Scientist: The target is a DUF3617 family protein from Methylobacterium aquaticum, possibly just one domain of it.

Target sequence: MIAALALMTTPVLAADPGFVGTWASSSKACKANPNVTGNAAFVIDRAAMYGNEWQCEIKNTVLTGEGGWRVGLACASEGDEYKRRVVWRLVGEKLHQVEGGKIATFTRCAMGDYRGHPKG

Starting nanobody, numbered sequentially: QVQLQESGGGLVQAGGSLRLSCAASGSTSGIVEMDWDRQAPGKQRELVATISSDGITLYADSVKGRFTISRDNAKNTVYLQMNSLKPEDTAVYYCNAFKEIWSPDDADYWGQGTQVTVSS

Computed backbone of the complex, before any changes:
């Protein structure tokens, strides 16, 4: 009588949000050496967003509609701590980001394209 | 610190209109974004609309074309014009302000909420 304990089959418990992945500003940036340029691949997972010598904890996520999230971020870079808030929307293969009215579009990279060190 | 005071909620018939106001006071320099969220009984809070300090707006799909967010910078006040109201718009509406801060301090400030009830 433990079939009901297979609650792991609830539809969203194991699924990653659509913003999870390895991302960059362009396909060229996906392959860039992060020790040479700041415009290189970065990662978003369920709990964090991070790149070379920077990292953010995801503190909260609020739905904005289908394929969209407002995300609060607590970040650290080069010994400084700061807060960010972004709106992410997945449109096809692109992740759109709005931050303080500034719009960015990211392309999905291959998982191994990330070569950064978040803590330096 | 930032204090937010919402007003303008109330009871309205379906198809009607309301205008919500959110006045910000206190340490308001550094606010880069102000939002309206809503939460209906038994449902998760959702983003309704956002406006950046540069005037860039974003809307939830469920309210696009019916709601308009606007800002009066001289009054540190954000408005939500809600037209063509539907019963599903019934919720407590919360104002939020986000400050871009290079510190561990809180960046999010919330009002107490104002009730909007749309009768059929």

Colleague: All structures and binding outcomes here are computed predictions, not laboratory measurements.

Scientist: What does N96V do in the nanobody's CDR3?

Colleague: It is predicted to be very harmful. Binder Asn96 hydrogen-bonds to target Arg85, and with valine the nanobody has no reliable placement. Valine's side chain cannot form that bond, which may explain the loss.

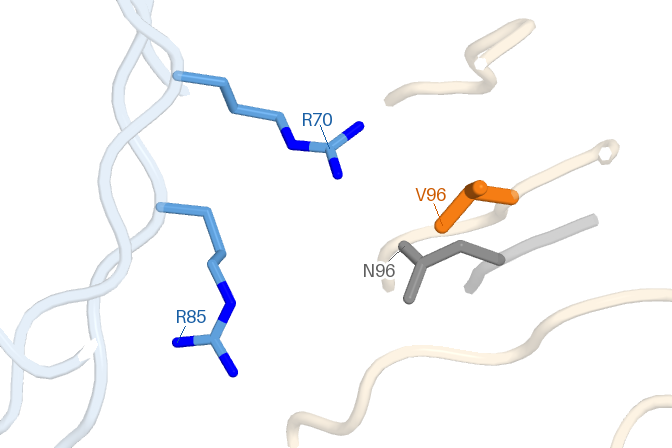
N96V beside target Arg70 and Arg85, with the old side chain gray, the new one orange and target residues blue. Dashes in these pictures mark polar contacts in a single prediction; the text follows the consensus of the predictions, so the two can differ.

Scientist: And N96I together with F98Y and P104Q, all in CDR3?

Colleague: Also very harmful in the prediction, with no dependable pose. Originally, binder Phe98 rests against target Lys83, Arg84 and Arg85, and binder Pro104 makes a backbone hydrogen bond to Lys83. Isoleucine is nonpolar like valine, but the substitutions cannot be judged separately.

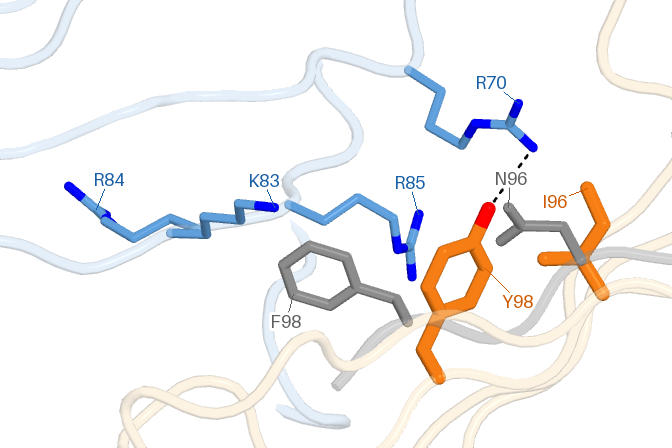
F98Y and N96I with target Arg70, Lys83, Arg84 and Arg85.

Scientist: What about D105Y, further along that loop?

Colleague: That is predicted to be harmless, without being a gain, so the starting sequence remains the working design. Tyrosine keeps the aspartate's backbone hydrogen bond to target Lys83, suggesting the side chain matters little. Binder Ser103 gains packing on target Glu81, while other loop contacts with target Tyr82 and Lys83 drop away.

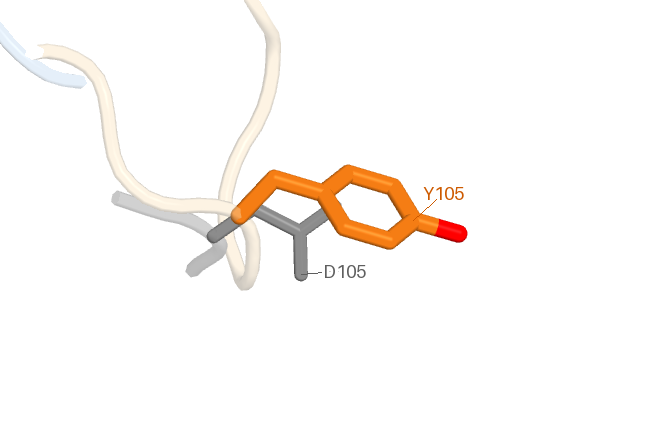
Close-up of D105Y.

Scientist: Suppose S52Y in CDR2 joins N96H and F98V.

Colleague: The trio is predicted to be severely harmful. Binder Ser52 lies against target Gly100, where tyrosine may not fit. But the Asn96 and Phe98 contacts with target Arg85 are also at stake, and no convincing complex emerges to show which matters.

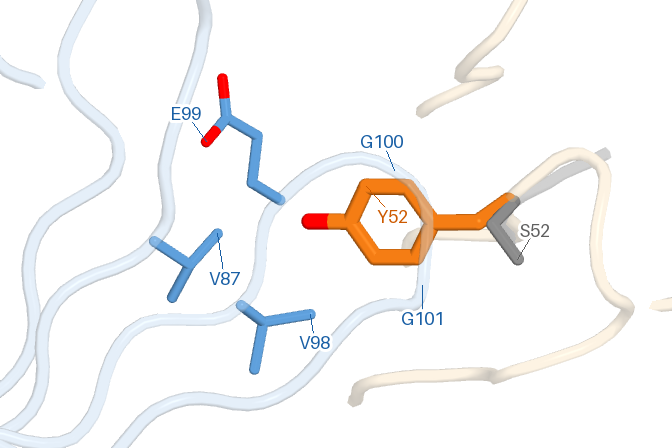
S52Y, laid onto the earlier design's pose, near target Val98, Gly100 and Gly101.

Scientist: How does I101G in CDR3 fare?

Colleague: It comes out neutral. Binder Ile101 has a backbone-to-backbone hydrogen bond with target Lys83, whereas glycine only grazes that residue. Binder Pro104 and Ala107 also lose their Lys83 contacts, so these seem dispensable.

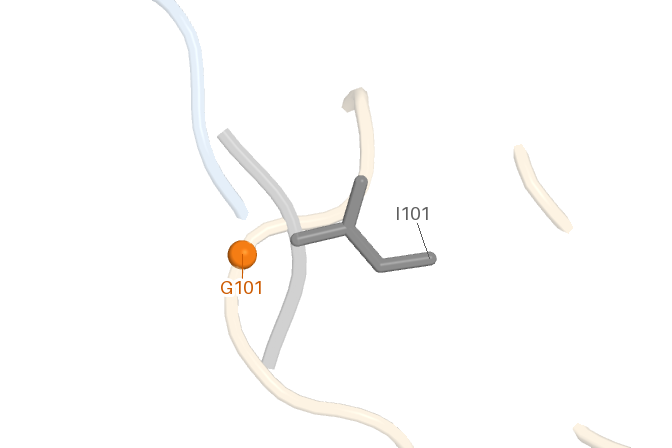
Close-up of I101G.

Scientist: And a larger ring, F98W?

Colleague: Harmless, by the prediction, though no better. Tryptophan covers target Lys83, Arg84 and Arg85 as phenylalanine does, and either ring suits their long side chains. Binder Ile101 and Ala107 lose contacts with Lys83, and Trp102 leaves target Asp80.

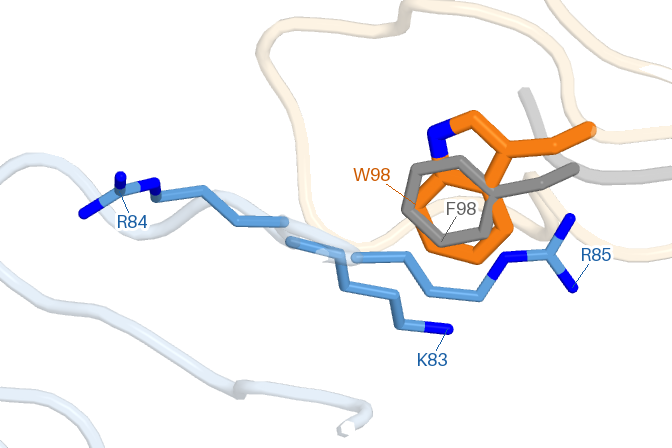
F98W with target Lys83, Arg84 and Arg85.

Scientist: What happens with I101K?

Colleague: It is predicted to be helpful and becomes the working design. The lysine itself hardly meets target Lys83, and the backbone bond passes to binder Glu100. Binder Trp102 trades target Asp80 for Glu81 and Lys83, while Pro104 loses its hydrogen bond. Binder Lys64 also no longer sits near the like-charged target Arg89. Any benefit therefore seems indirect, perhaps through a resettled loop.

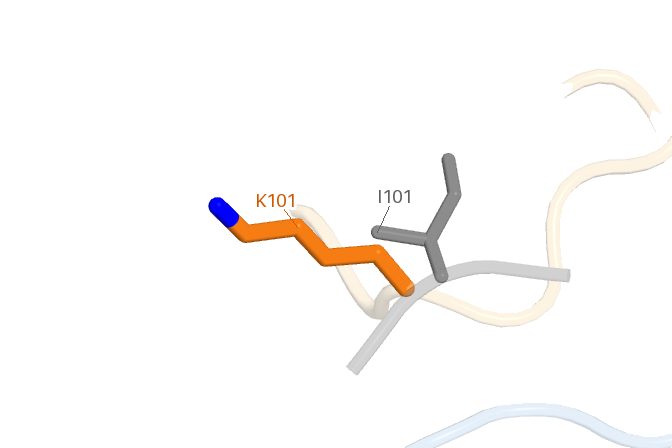
Close-up of I101K.

Scientist: On that background, what do E100D, K101G and D108E do in CDR3?

Colleague: Together they are predicted to be neutral and are not kept. Binder position 100 loses its backbone bond to target Lys83, and the glycine only brushes target Tyr82 and Lys83. Glu108 drops Asp108's salt bridge to Lys83 but retains the one to target Arg85, possibly the more important partner.

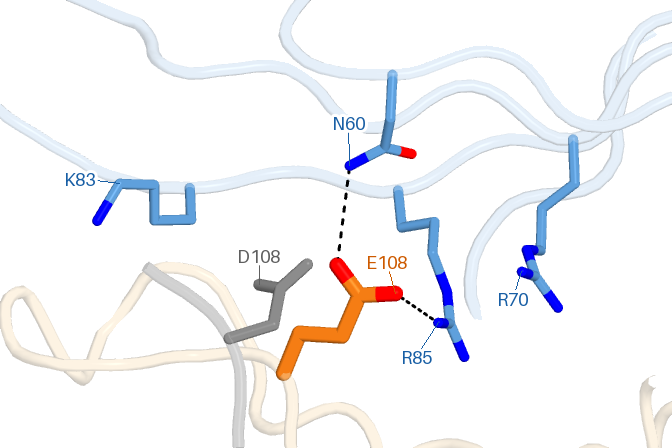
D108E with target Asn60, Arg70, Lys83 and Arg85.

Scientist: What about I56D in CDR2?

Colleague: The prediction is harmless, with no gain. Aspartate rests on target Gly101 just as isoleucine does, so this contact apparently needs no hydrophobic side chain.

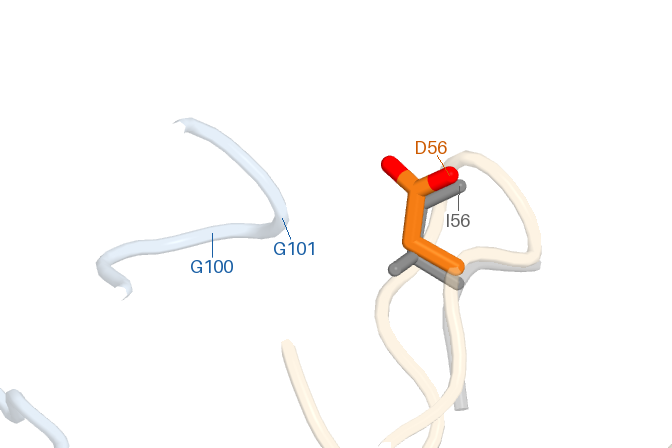
I56D beside target Gly100 and Gly101.

Scientist: And an acid at binder position 96, N96E?

Colleague: That is predicted to be very harmful. Glutamate could in principle turn the hydrogen bond with target Arg85 into a salt bridge, yet no trustworthy pose forms. It may be too long, or add excess charge where binder Asp35 and Asp108 already engage that arginine.

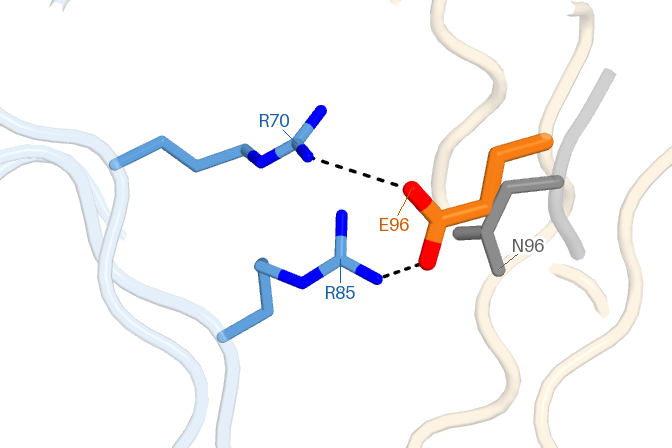
N96E with target Arg70 and Arg85.

Scientist: Now combine I56D with K101V and S103G.

Colleague: This variant is predicted to be neutral, so the working design stands. Binder Asp56 still meets target Gly101, Val101 packs against target Lys83, and Gly103 bonds to target Glu81 backbone to backbone, where serine had no steady contact. Binder Glu100, Trp102 and Asp108 give up contacts with Lys83, perhaps cancelling the gains.

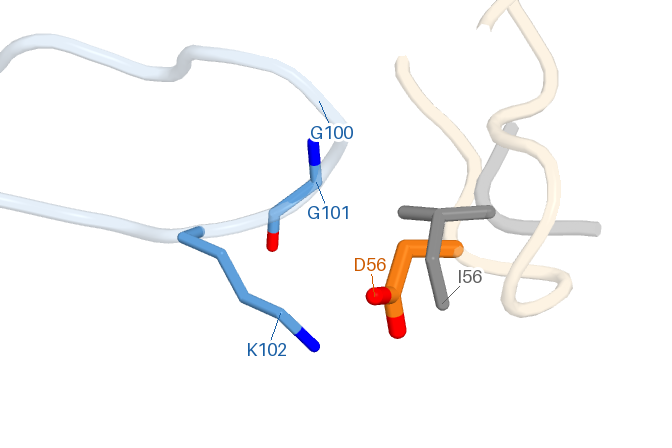
I56D with target Gly100, Gly101 and Lys102.

Scientist: What does S52L do by itself?

Colleague: It is predicted to be strongly harmful. In the working design, binder Ser52 just skims target Gly100, and with leucine the docking becomes uncertain. As the tyrosine variant also suggests, there may be room for only a small residue.

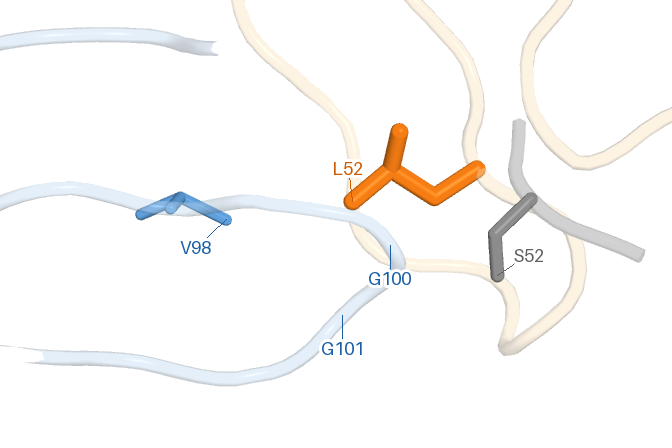
S52L with target Val98, Gly100 and Gly101.

Scientist: And A107T in CDR3?

Colleague: No real change is predicted. Alanine and threonine both make only glancing contact with target Lys83, so the extra bulk probably has little to disturb.

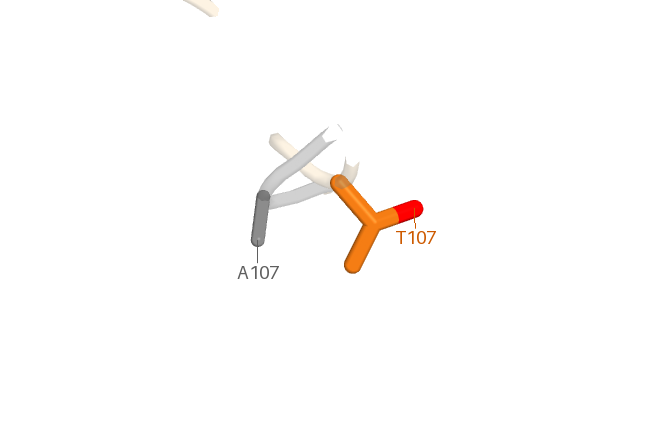
Close-up of A107T.

Scientist: Take one substitution in each CDR: D35Q, L58N and K99W.

Colleague: The combination is predicted to be very harmful, leaving no credible pose. Binder Asp35 forms salt bridges with target Arg70 and Arg85, which neutral glutamine cannot. Binder Leu58 makes hydrophobic contact with target Val87 and Val98, which suits asparagine poorly. Binder Lys99 scarcely reaches target Lys83. This variant cannot apportion the blame.

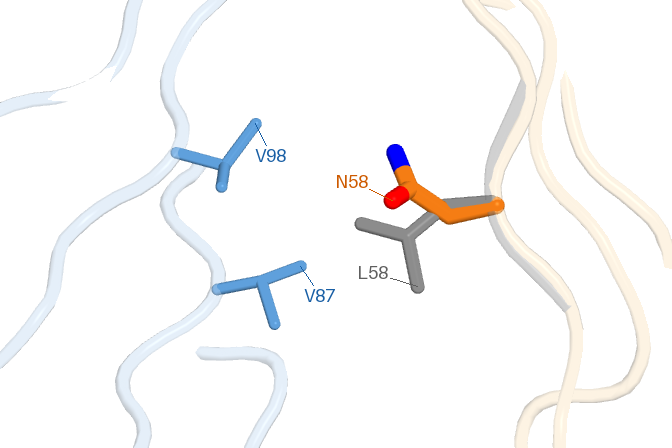
L58N, laid onto the earlier design's pose, with target Val87 and Val98.

Scientist: Then what about K99W alone?

Colleague: Even alone it is predicted to be very harmful, so the previous result need not implicate D35Q or L58N. Tryptophan touches target Lys83 as lightly as lysine does, but binder Asp108 loses its salt bridges to Lys83 and target Arg85. Binder Lys99 may support the loop shape that positions Asp108.

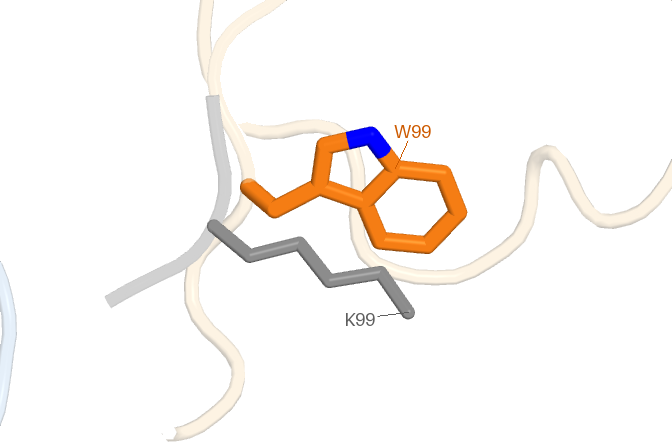
Close-up of K99W.

Scientist: And N96H alone?

Colleague: Severely harmful, the prediction says. Histidine can hydrogen-bond, yet replacing the asparagine that meets target Arg85 leaves the pose unresolved. Alongside valine and glutamate, this suggests the site needs both asparagine's size and its neutral amide.

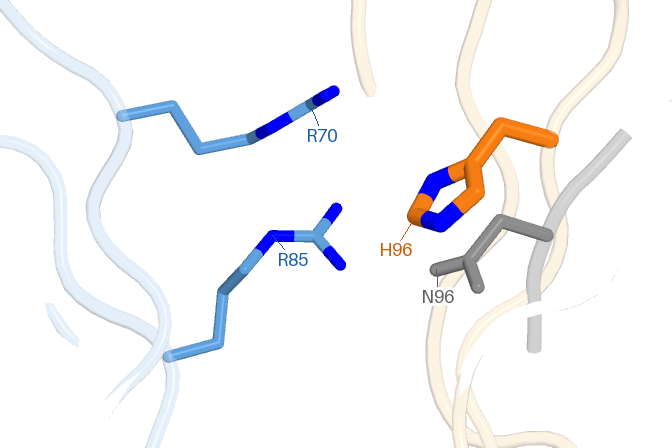
N96H with target Arg70 and Arg85.

Scientist: How do L58Y, F98Q and E100R fare together?

Colleague: They are predicted to be highly harmful, with no settled complex. The variant enlarges the binder residue on target Val87 and Val98, removes the ring over target Lys83 to Arg85, and reverses the charge of binder Glu100. That last change might relieve repulsion from target Glu99, but it puts a positive charge near Lys83. No single cause is isolated.

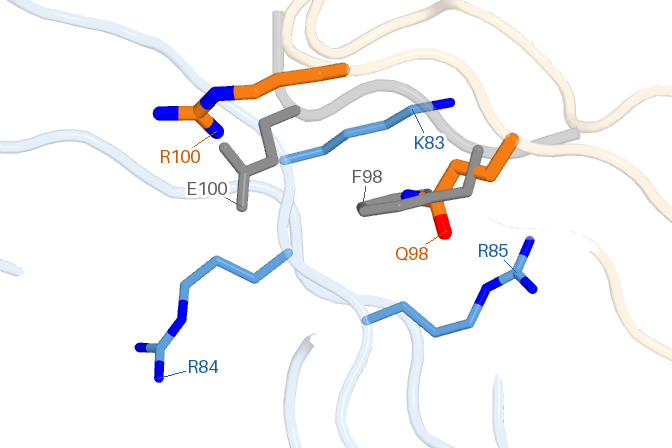
F98Q and E100R with target Lys83, Arg84 and Arg85.

Scientist: What about E33D in CDR1, with W102R and S103G?

Colleague: This set is predicted to be helpful, and all three enter the working design. Binder Arg102 forms a salt bridge with target Asp80, replacing tryptophan's packing on target Glu81 to Lys83. Binder Gly103 bonds to the Glu81 backbone. Lys83 gains contacts from binder Pro104, Asp105 and Ala107 but loses Glu100 and Asp108, and the shorter binder Asp33 gives up the salt bridge to target Arg85. The new charge pair plausibly contributes, though credit belongs to the set.

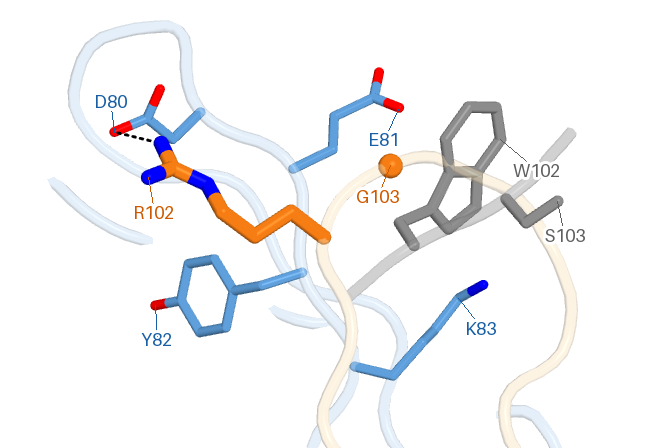
W102R and S103G with target Asp80, Glu81, Tyr82 and Lys83.

Scientist: And D54G in CDR2, with P104S and A107S?

Colleague: That is predicted to be harmful, so it is dropped. Binder position 54 loses its faint contact with target Gly100 and Gly101. Ser104 lacks proline's backbone hydrogen bond to target Lys83, while Ser107 still packs there. Losing proline's rigidity might loosen the loop, but that substitution is not isolated.

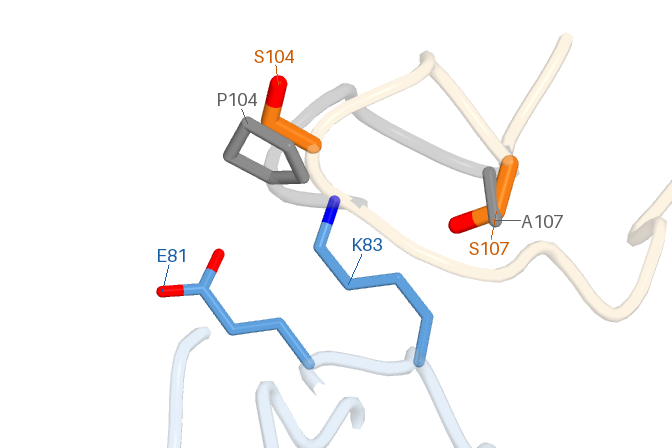
P104S and A107S with target Glu81 and Lys83.

Scientist: Which design is best overall?

Colleague: The one carrying E33D, I101K, W102R and S103G. Its predicted binding is far better than the starting nanobody's, with moderate confidence in the interface.

Final sequence: QVQLQESGGGLVQAGGSLRLSCAASGSTSGIVDMDWDRQAPGKQRELVATISSDGITLYADSVKGRFTISRDNAKNTVYLQMNSLKPEDTAVYYCNAFKEKRGPDDADYWGQGTQVTVSS

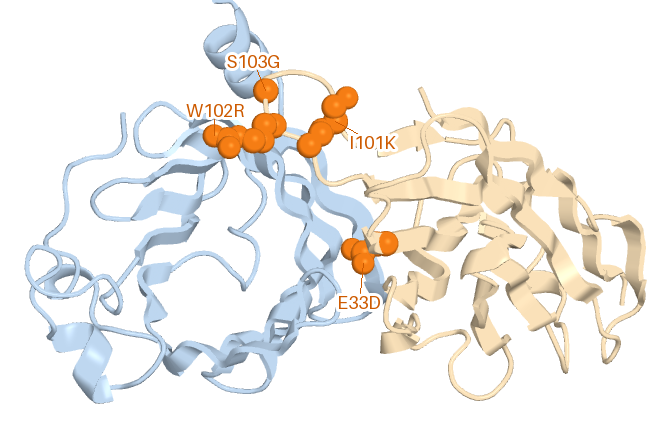
The whole final complex, with the target pale blue, the binder pale orange and side chains that differ from the start as orange spheres.

Scientist: So what does this target want from a binder?

Colleague: The predictions favor acids facing its arginines: binder Asp35 and Asp108 at target Arg85, Asp35 and framework Asp37 at Arg70, and framework Asp61 at Arg89. Binder Leu47 packs on target Thr64 and Arg70, and Leu58 on Val87 and Val98. These contacts persist, though most are not tested individually.

The firmer preferences are asparagine at binder position 96 and a small residue at 52, while either phenylalanine or tryptophan serves at 98. In the best design, CDR3 follows the target strand from Asp80 to Lys83, with arginine at binder position 102 and backbone bonds from Gly103, Pro104 and Asp105. Binder positions 56, 101, 105 and 107 tolerate some change, with lysine preferred to isoleucine at 101. The predictions argue against replacing Asn96, adding bulk at 52, or putting tryptophan at 99, however little a residue appears to touch the target.